Mutations in a minibinder against a GH25 family lysozyme

The target is a GH25 family lysozyme from Gemmiger sp., with the sequence: MFNAIDVSKWQGAVNWASVKNAGISHAMIRAGYGNSTRQTDPQFKRNAANCELHGINWGVYWYSYATSPEQARQEARCCLQVIQGLRPGMPVAYDIEYEPCILALNNATRTAMVRAFLEEVEAAGYYGILYASTDFIRNRLNWRELACYD

The starting design is a 94-residue minibinder: QSFLSPDGYYLSRLKLVDKSYNDKNVQFIVENISRKAEKIKNDPDPDVEKVLIHQKAVKRLMKVLEKNGYSPVKVEPKEEGKFKVPTYYFKKNN

Computed backbone of the complex, before any changes:
Amino acid sequence: MFNAIDVSKWQGAVNWASVKNAGISHAMIRAGYGNSTRQTDPQFKRNAANCELHGINWGVYWYSYATSPEQARQEARCCLQVIQGLRPGMPVAYDIEYEPCILALNNATRTAMVRAFLEEVEAAGYYGILYASTDFIRNRLNWRELACYD
Amino acid sequence: QSFLSPDGYYLSRLKLVDKSYNDKNVQFIVENISRKAEKIKNDPDPDVEKVLIHQKAVKRLMKVLEKNGYSPVKVEPKEEGKFKVPTYYFKKNN
Repeated sequence: MFNAIDVSKWQGAVNWASVKNAGISHAMIRAGYGNSTRQTDPQFKRNAANCELHGINWGVYWYSYATSPEQARQEARCCLQVIQGLRPGMPVAYDIEYEPCILALNNATRTAMVRAFLEEVEAAGYYGILYASTDFIRNRLNWRELACYD
Repeated sequence: QSFLSPDGYYLSRLKLVDKSYNDKNVQFIVENISRKAEKIKNDPDPDVEKVLIHQKAVKRLMKVLEKNGYSPVKVEPKEEGKFKVPTYYFKKNN
């Protein structure tokens, strides 16, 4: 077990020296959202650089606004482009939550979206994982089809 | 309940041949898979479905290791209780 945090623009300019001194050794940082690299998290580059500077092992998550498996695959490609040339040591996570556009879909579509994202990430050589609440996994996804992912 | 293998229950582990490799993502993968294997092996109420799920994850993640320039070079067989717990060792390509 290790001490970890999640960060994005919503935490502002994080004091990474203080984070490390508090015993945090791992971080998941938001790379961006949606299907455009123009929607990179404004704190992403700073957060990634500071994790490297302070010896914090880091990974990324991408926040989903996809409404089809092809859009989810495009979100994965955007994420991969944003982290290109960097070496995250933790996974690349698909963050799928209760957005109205996602809730309007059926479970099969949402499940195919998660699979498309994670397959694209793994094809590029990254460890892909799912980030979603237990309730979302049980009620909004066909979770047995995704059980082999984290 | 169906068996996964005629030789018994497989519960694979992944390791690197050299602990000094510094690809943190690869290290995370092999450590995570081996930790999960130990968790399932030590479960007092083991579940065939959990073993199947684990082995599917191992297959996927071996491919991810290969995309990072690692190749399987050795398997170390082992039997522990009712499990076959082979360890697949990966070496960084030249």

Every structure and effect described here comes from a model's prediction of the complex, and none has been measured.

The first variant, R60M in the binder's second helix, is a poorer predicted binder than the starting design. The mutation trades a positively charged side chain for a neutral, hydrophobic one. Neither design can be placed on the target with confidence, so there are no contacts to explain the difference, and the starting design remains the parent.

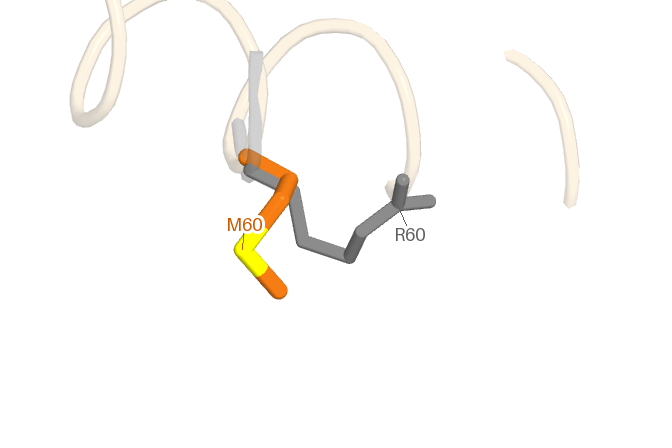
R60M with the old binder laid onto the new pose, the old side chain gray and the new one orange; target residues, blue in these close-ups, are too distant to appear here. In every panel, a dashed line is a polar contact in that particular model; the text follows the consensus of the predictions, so the two can differ.

N32H, in the first helix, is predicted to be neutral. Unlike the parent, this variant does settle into a defined position, where H32 lies against the target's Y127 and hydrogen bonds to both Y127 and D150. Histidine suits such a spot, offering a flat ring with polar nitrogens, but these plausible contacts bring no clear advantage and the mutation is not kept.

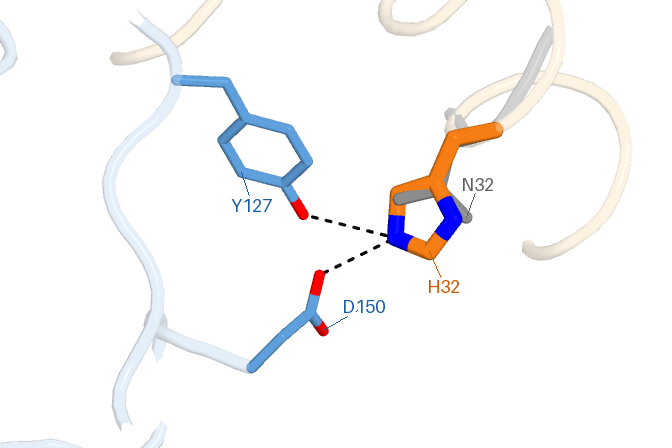
N32H with target residues Y127 and D150.

With F28D, also in the first helix, computed binding goes down. A large aromatic side chain gives way to a short acidic one, which would be costly to bury if this face of the helix met a nonpolar surface. That is only an inference, since the binding mode is uncertain both before and after.

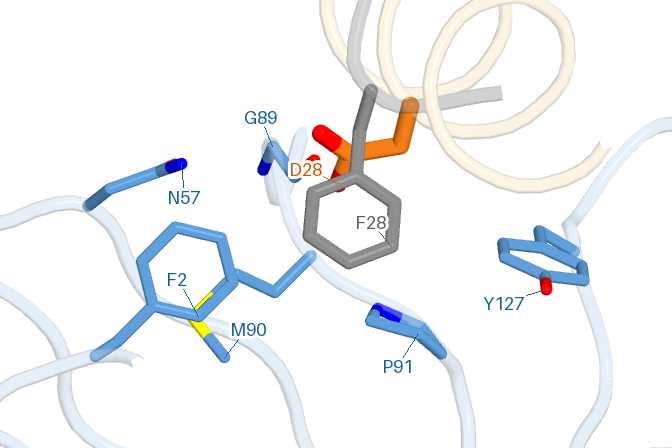
F28D with target residues F2, N57, G89, M90, P91 and Y127.

N25K/V64S changes one residue in each helix and is expected to be a weaker binder. It adds a positive charge at binder position 25 and replaces a hydrophobic side chain with a small polar one at 64. The model again finds no reliable placement, and the effect cannot be divided between the two mutations.

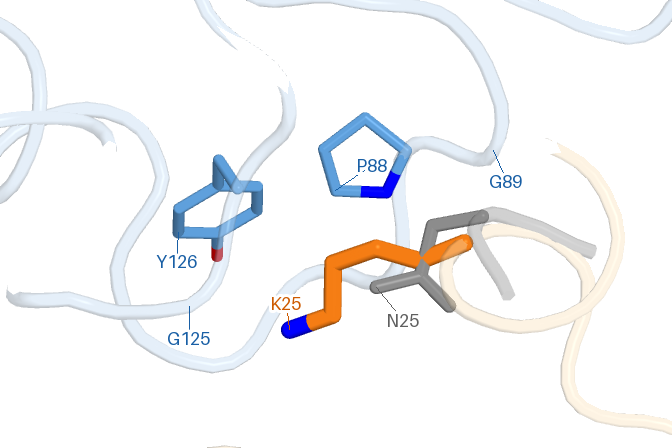
N25K with target residues P88, G89, G125 and Y126.

K36T is predicted to impair binding. Threonine lacks the charge and reach of lysine, and its branched side chain is less comfortable in a helix. Either could matter in the binder's first helix, but with no dependable model of the complex the cause stays open.

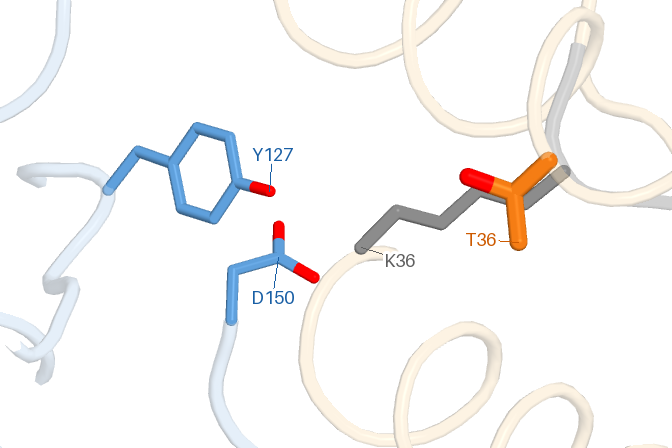
K36T with target residues Y127 and D150.

K24N/R60V is predicted to be deleterious. It removes a positive charge from each helix, and its position on the target is as uncertain as the parent's. Both variants that replace the binder's R60 with a hydrophobic residue have now lost ground, which suggests the arginine is useful, although K24N may contribute here. The starting design is still the parent.

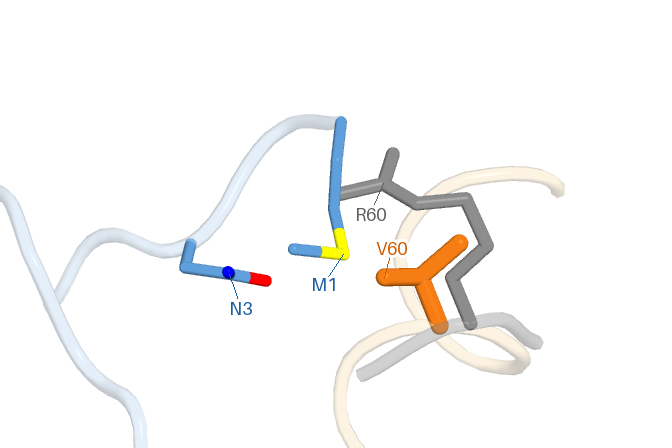
R60V with the old binder laid onto the new pose, shown with target residues M1 and N3.

K67I, in the second helix, is a better predicted binder. Where the parent has no well-defined binding mode, this variant docks with I67 against the target's A123 and G125, at the end of a helix and the start of the following loop. Alanine and glycine leave a shallow surface with no charged side chain for lysine to pair with, and a compact hydrophobic residue probably covers it more effectively. K67I becomes the parent.

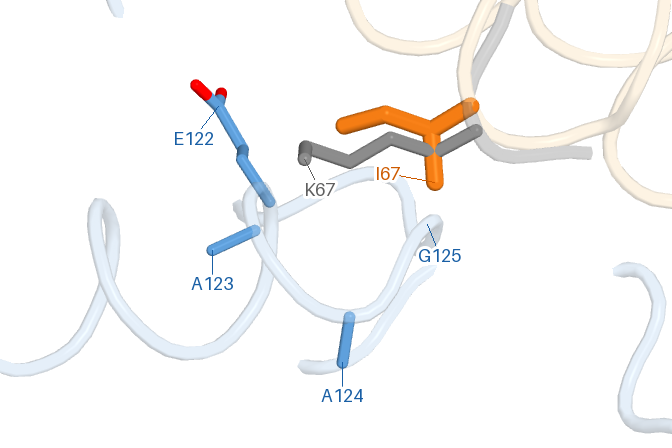
K67I with target residues E122, A123, A124 and G125.

Adding A57K, earlier in the same helix, makes computed binding go up. In the parent, the binder's A57 rests against the target's C148. Lysine exchanges that small nonpolar contact for a salt bridge with D150, the last residue of the target chain, and its length and complementary charge are the likely source of the gain. Within one helix, then, the predictions favor removing a lysine opposite small neutral residues and adding one opposite an acid. A57K/K67I is the new parent.

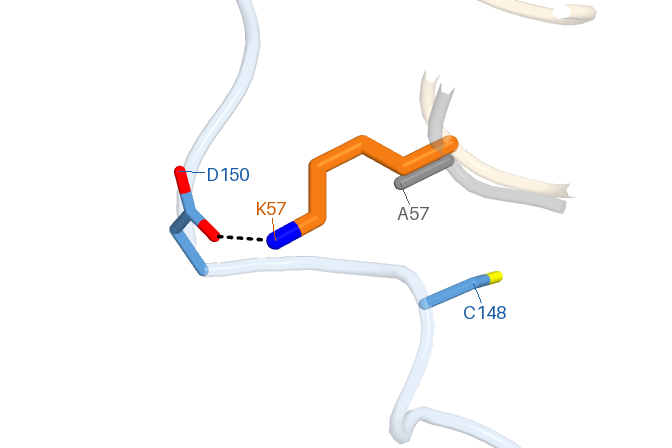
A57K with target residues C148 and D150.

On this background, F28Y is expected to be a much weaker binder. The binder's F28 sits in a hydrophobic patch formed by the target's F2, M90, P91 and Y127. Tyrosine keeps the last three contacts but loses F2. The added hydroxyl may be awkward to accommodate among these neighbors, and a nonpolar site would also account for the earlier result with aspartate. The parent keeps its phenylalanine.

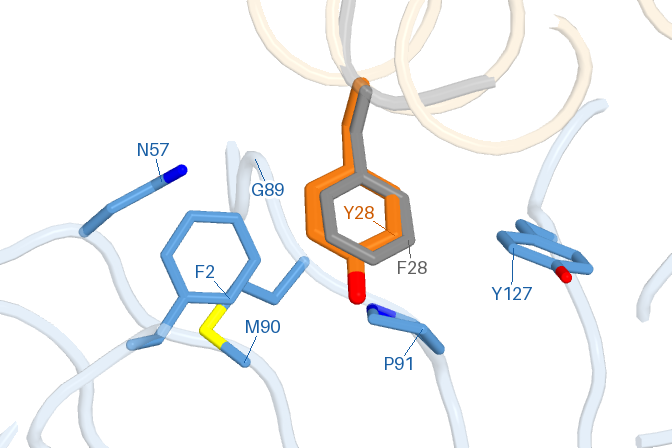
F28Y with target residues F2, N57, G89, M90, P91 and Y127.

N25L/F28Y, made from the same parent, is predicted to improve binding. The binder's N25 had touched the target's G89 and hydrogen bonded to the backbone of G125. Leucine gives up that bond, stays against G89 and gains contacts with M90 and Y126. Y28 has the same partners as in the previous variant and still misses F2.

Because these two variants differ only at position 25, leucine can be credited with turning a large predicted loss into a gain. The extra hydrophobic burial probably outweighs the lost hydrogen bond, and the earlier decline with a lysine here, though confounded by V64S, is compatible with that reading. L25 is never tested alongside F28, so nothing shows that the tyrosine itself helps. Both mutations are carried forward, making N25L/F28Y/A57K/K67I the parent.

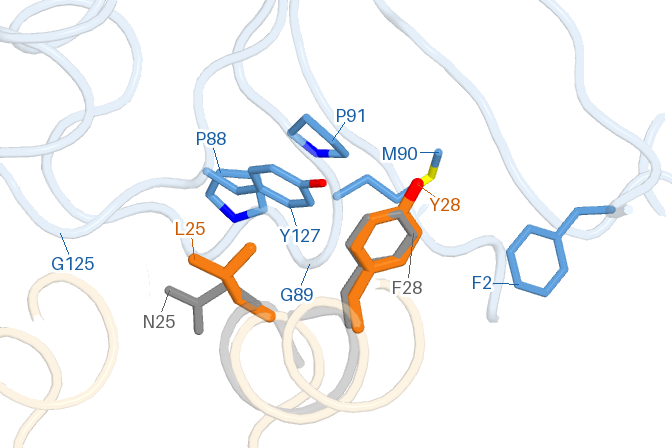
N25L/F28Y with target residues F2, P88, G89, M90, P91, G125 and Y127.

N22A leaves computed binding essentially unchanged. This binder position lies in the loop before the first helix, and neither asparagine nor alanine makes a consistent contact with the target. There is apparently little to gain or lose by trimming it, and the parent stands.

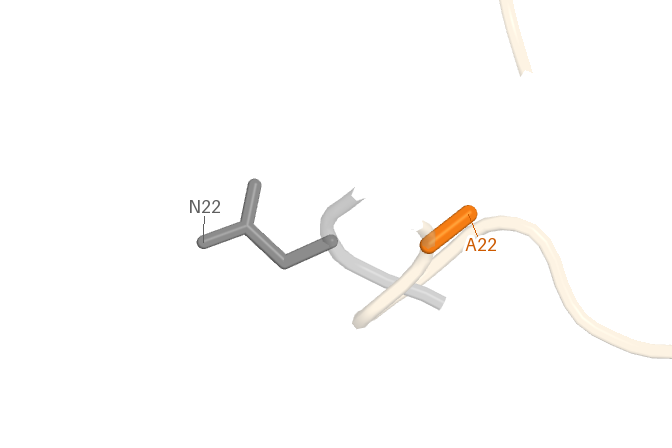
N22A, with no target residue close enough to be drawn.

I29L/K57D is a far poorer predicted binder. In the parent, the binder's I29 presses on the target's Y127 and K57 pairs with D150. Both interactions disappear and the binder shifts on the target, leaving L29 without a stable partner and D57 only grazing C148. Putting an acid near D150 probably turns attraction into repulsion, in keeping with the predicted benefit of lysine over alanine at this position. Leucine also differs in shape from isoleucine and may fit Y127 less well, so the loss cannot be assigned to the charge reversal alone. Neither mutation is retained.

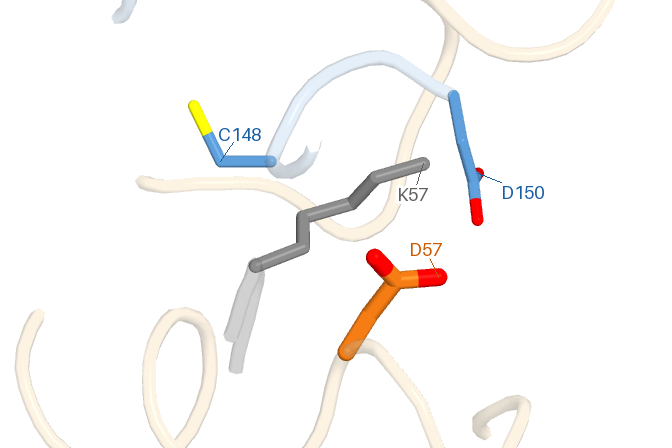
K57D with target residues C148 and D150.

R35T/N68F is predicted to be strongly deleterious, and the model can no longer position the binder confidently. In the parent, the binder's R35 has no persistent contact with the target, whereas N68 hydrogen bonds to the backbone of G125. Phenylalanine cannot make that bond and needs much more room, which makes it the more obvious suspect. An indirect effect of threonine on the first helix is also possible, since the two are not tested separately. The parent is unchanged.

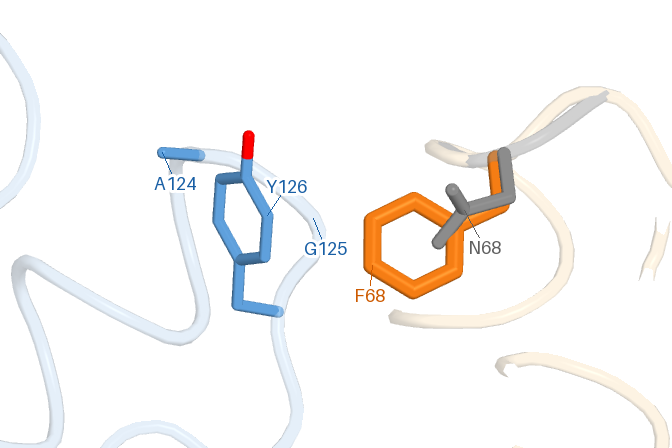
N68F with the variant laid onto the parent's pose, shown with target residues A124, G125 and Y126.

P86A, in a loop near the binder's C terminus, is predicted to be neutral. Replacing proline gives the backbone more freedom, but neither residue engages the target steadily, and any local loosening seems not to reach the interface. It is not carried forward.

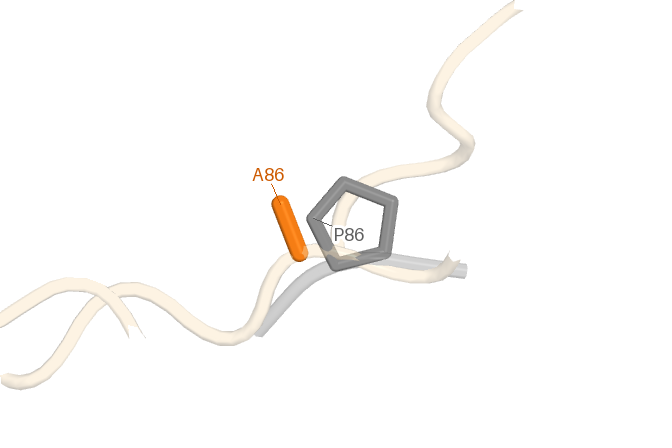
P86A, with no target residue close enough to be drawn.

K19P has no appreciable effect on computed binding. It removes a charge and restricts the backbone in the loop ahead of the binder's first helix. Position 19 has no lasting target contact with either side chain, which probably explains the tolerance, and the parent is retained.

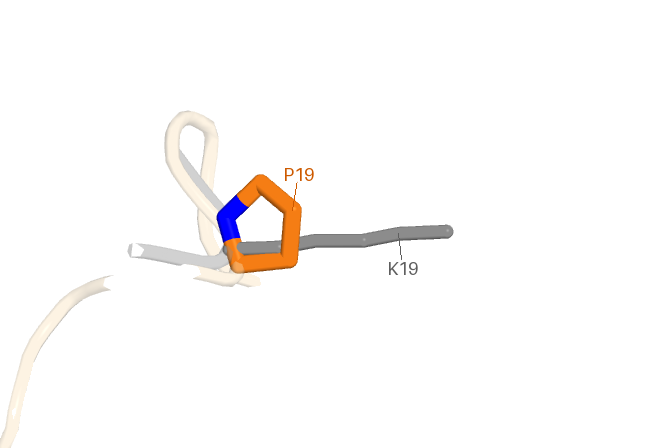
K19P, with no target residue close enough to be drawn.

The best design overall is N25L/F28Y/A57K/K67I, a far better predicted binder than the starting design and one with a confidently modelled interface. Its sequence is: QSFLSPDGYYLSRLKLVDKSYNDKLVQYIVENISRKAEKIKNDPDPDVEKVLIHQKKVKRLMKVLEINGYSPVKVEPKEEGKFKVPTYYFKKNN

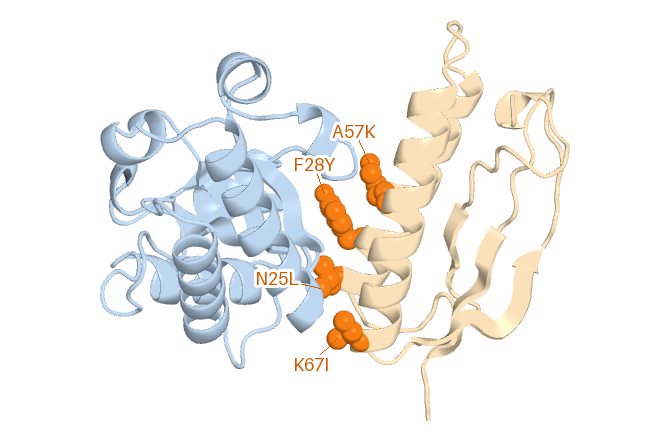
The final complex, with the target pale blue, the binder pale orange and the side chains that differ from the start as orange spheres.

Against this target, the predictions favor two helices that cover a largely nonpolar surface and bring positive charge to the acids beside it. On the binder's first helix, that means leucine at 25 against the target's G89, M90 and Y126, and an aromatic ring at 28 against M90, P91 and Y127, with tyrosine supported only in the company of L25. The target's Y127 is a hub, also receiving the binder's I29 and L61 and a hydrogen bond from N32. On the second helix, the model places hydrophobic I53 against the target's A147 and C148, V64 against E122 and G125, and I67 against A123 and G125.

The favored polar contacts come from long basic side chains and a small amide. The binder's K36 and K57 both pair with the target's D150, while R60 forms a salt bridge with E122, hydrogen bonds to the backbone of C148 and lies along C148 and Y149. The binder's N68 hydrogen bonds to the backbone of G125. The predictions argue against removing the charge at binder position 36 or 60 and against an acid at 28. Less certainly, because the mutations came in pairs, they disfavor an acid at 57, lysine at 25, serine at 64 and a bulky ring at 68. The changes tried at loop positions 19, 22 and 86 offer no predicted advantage.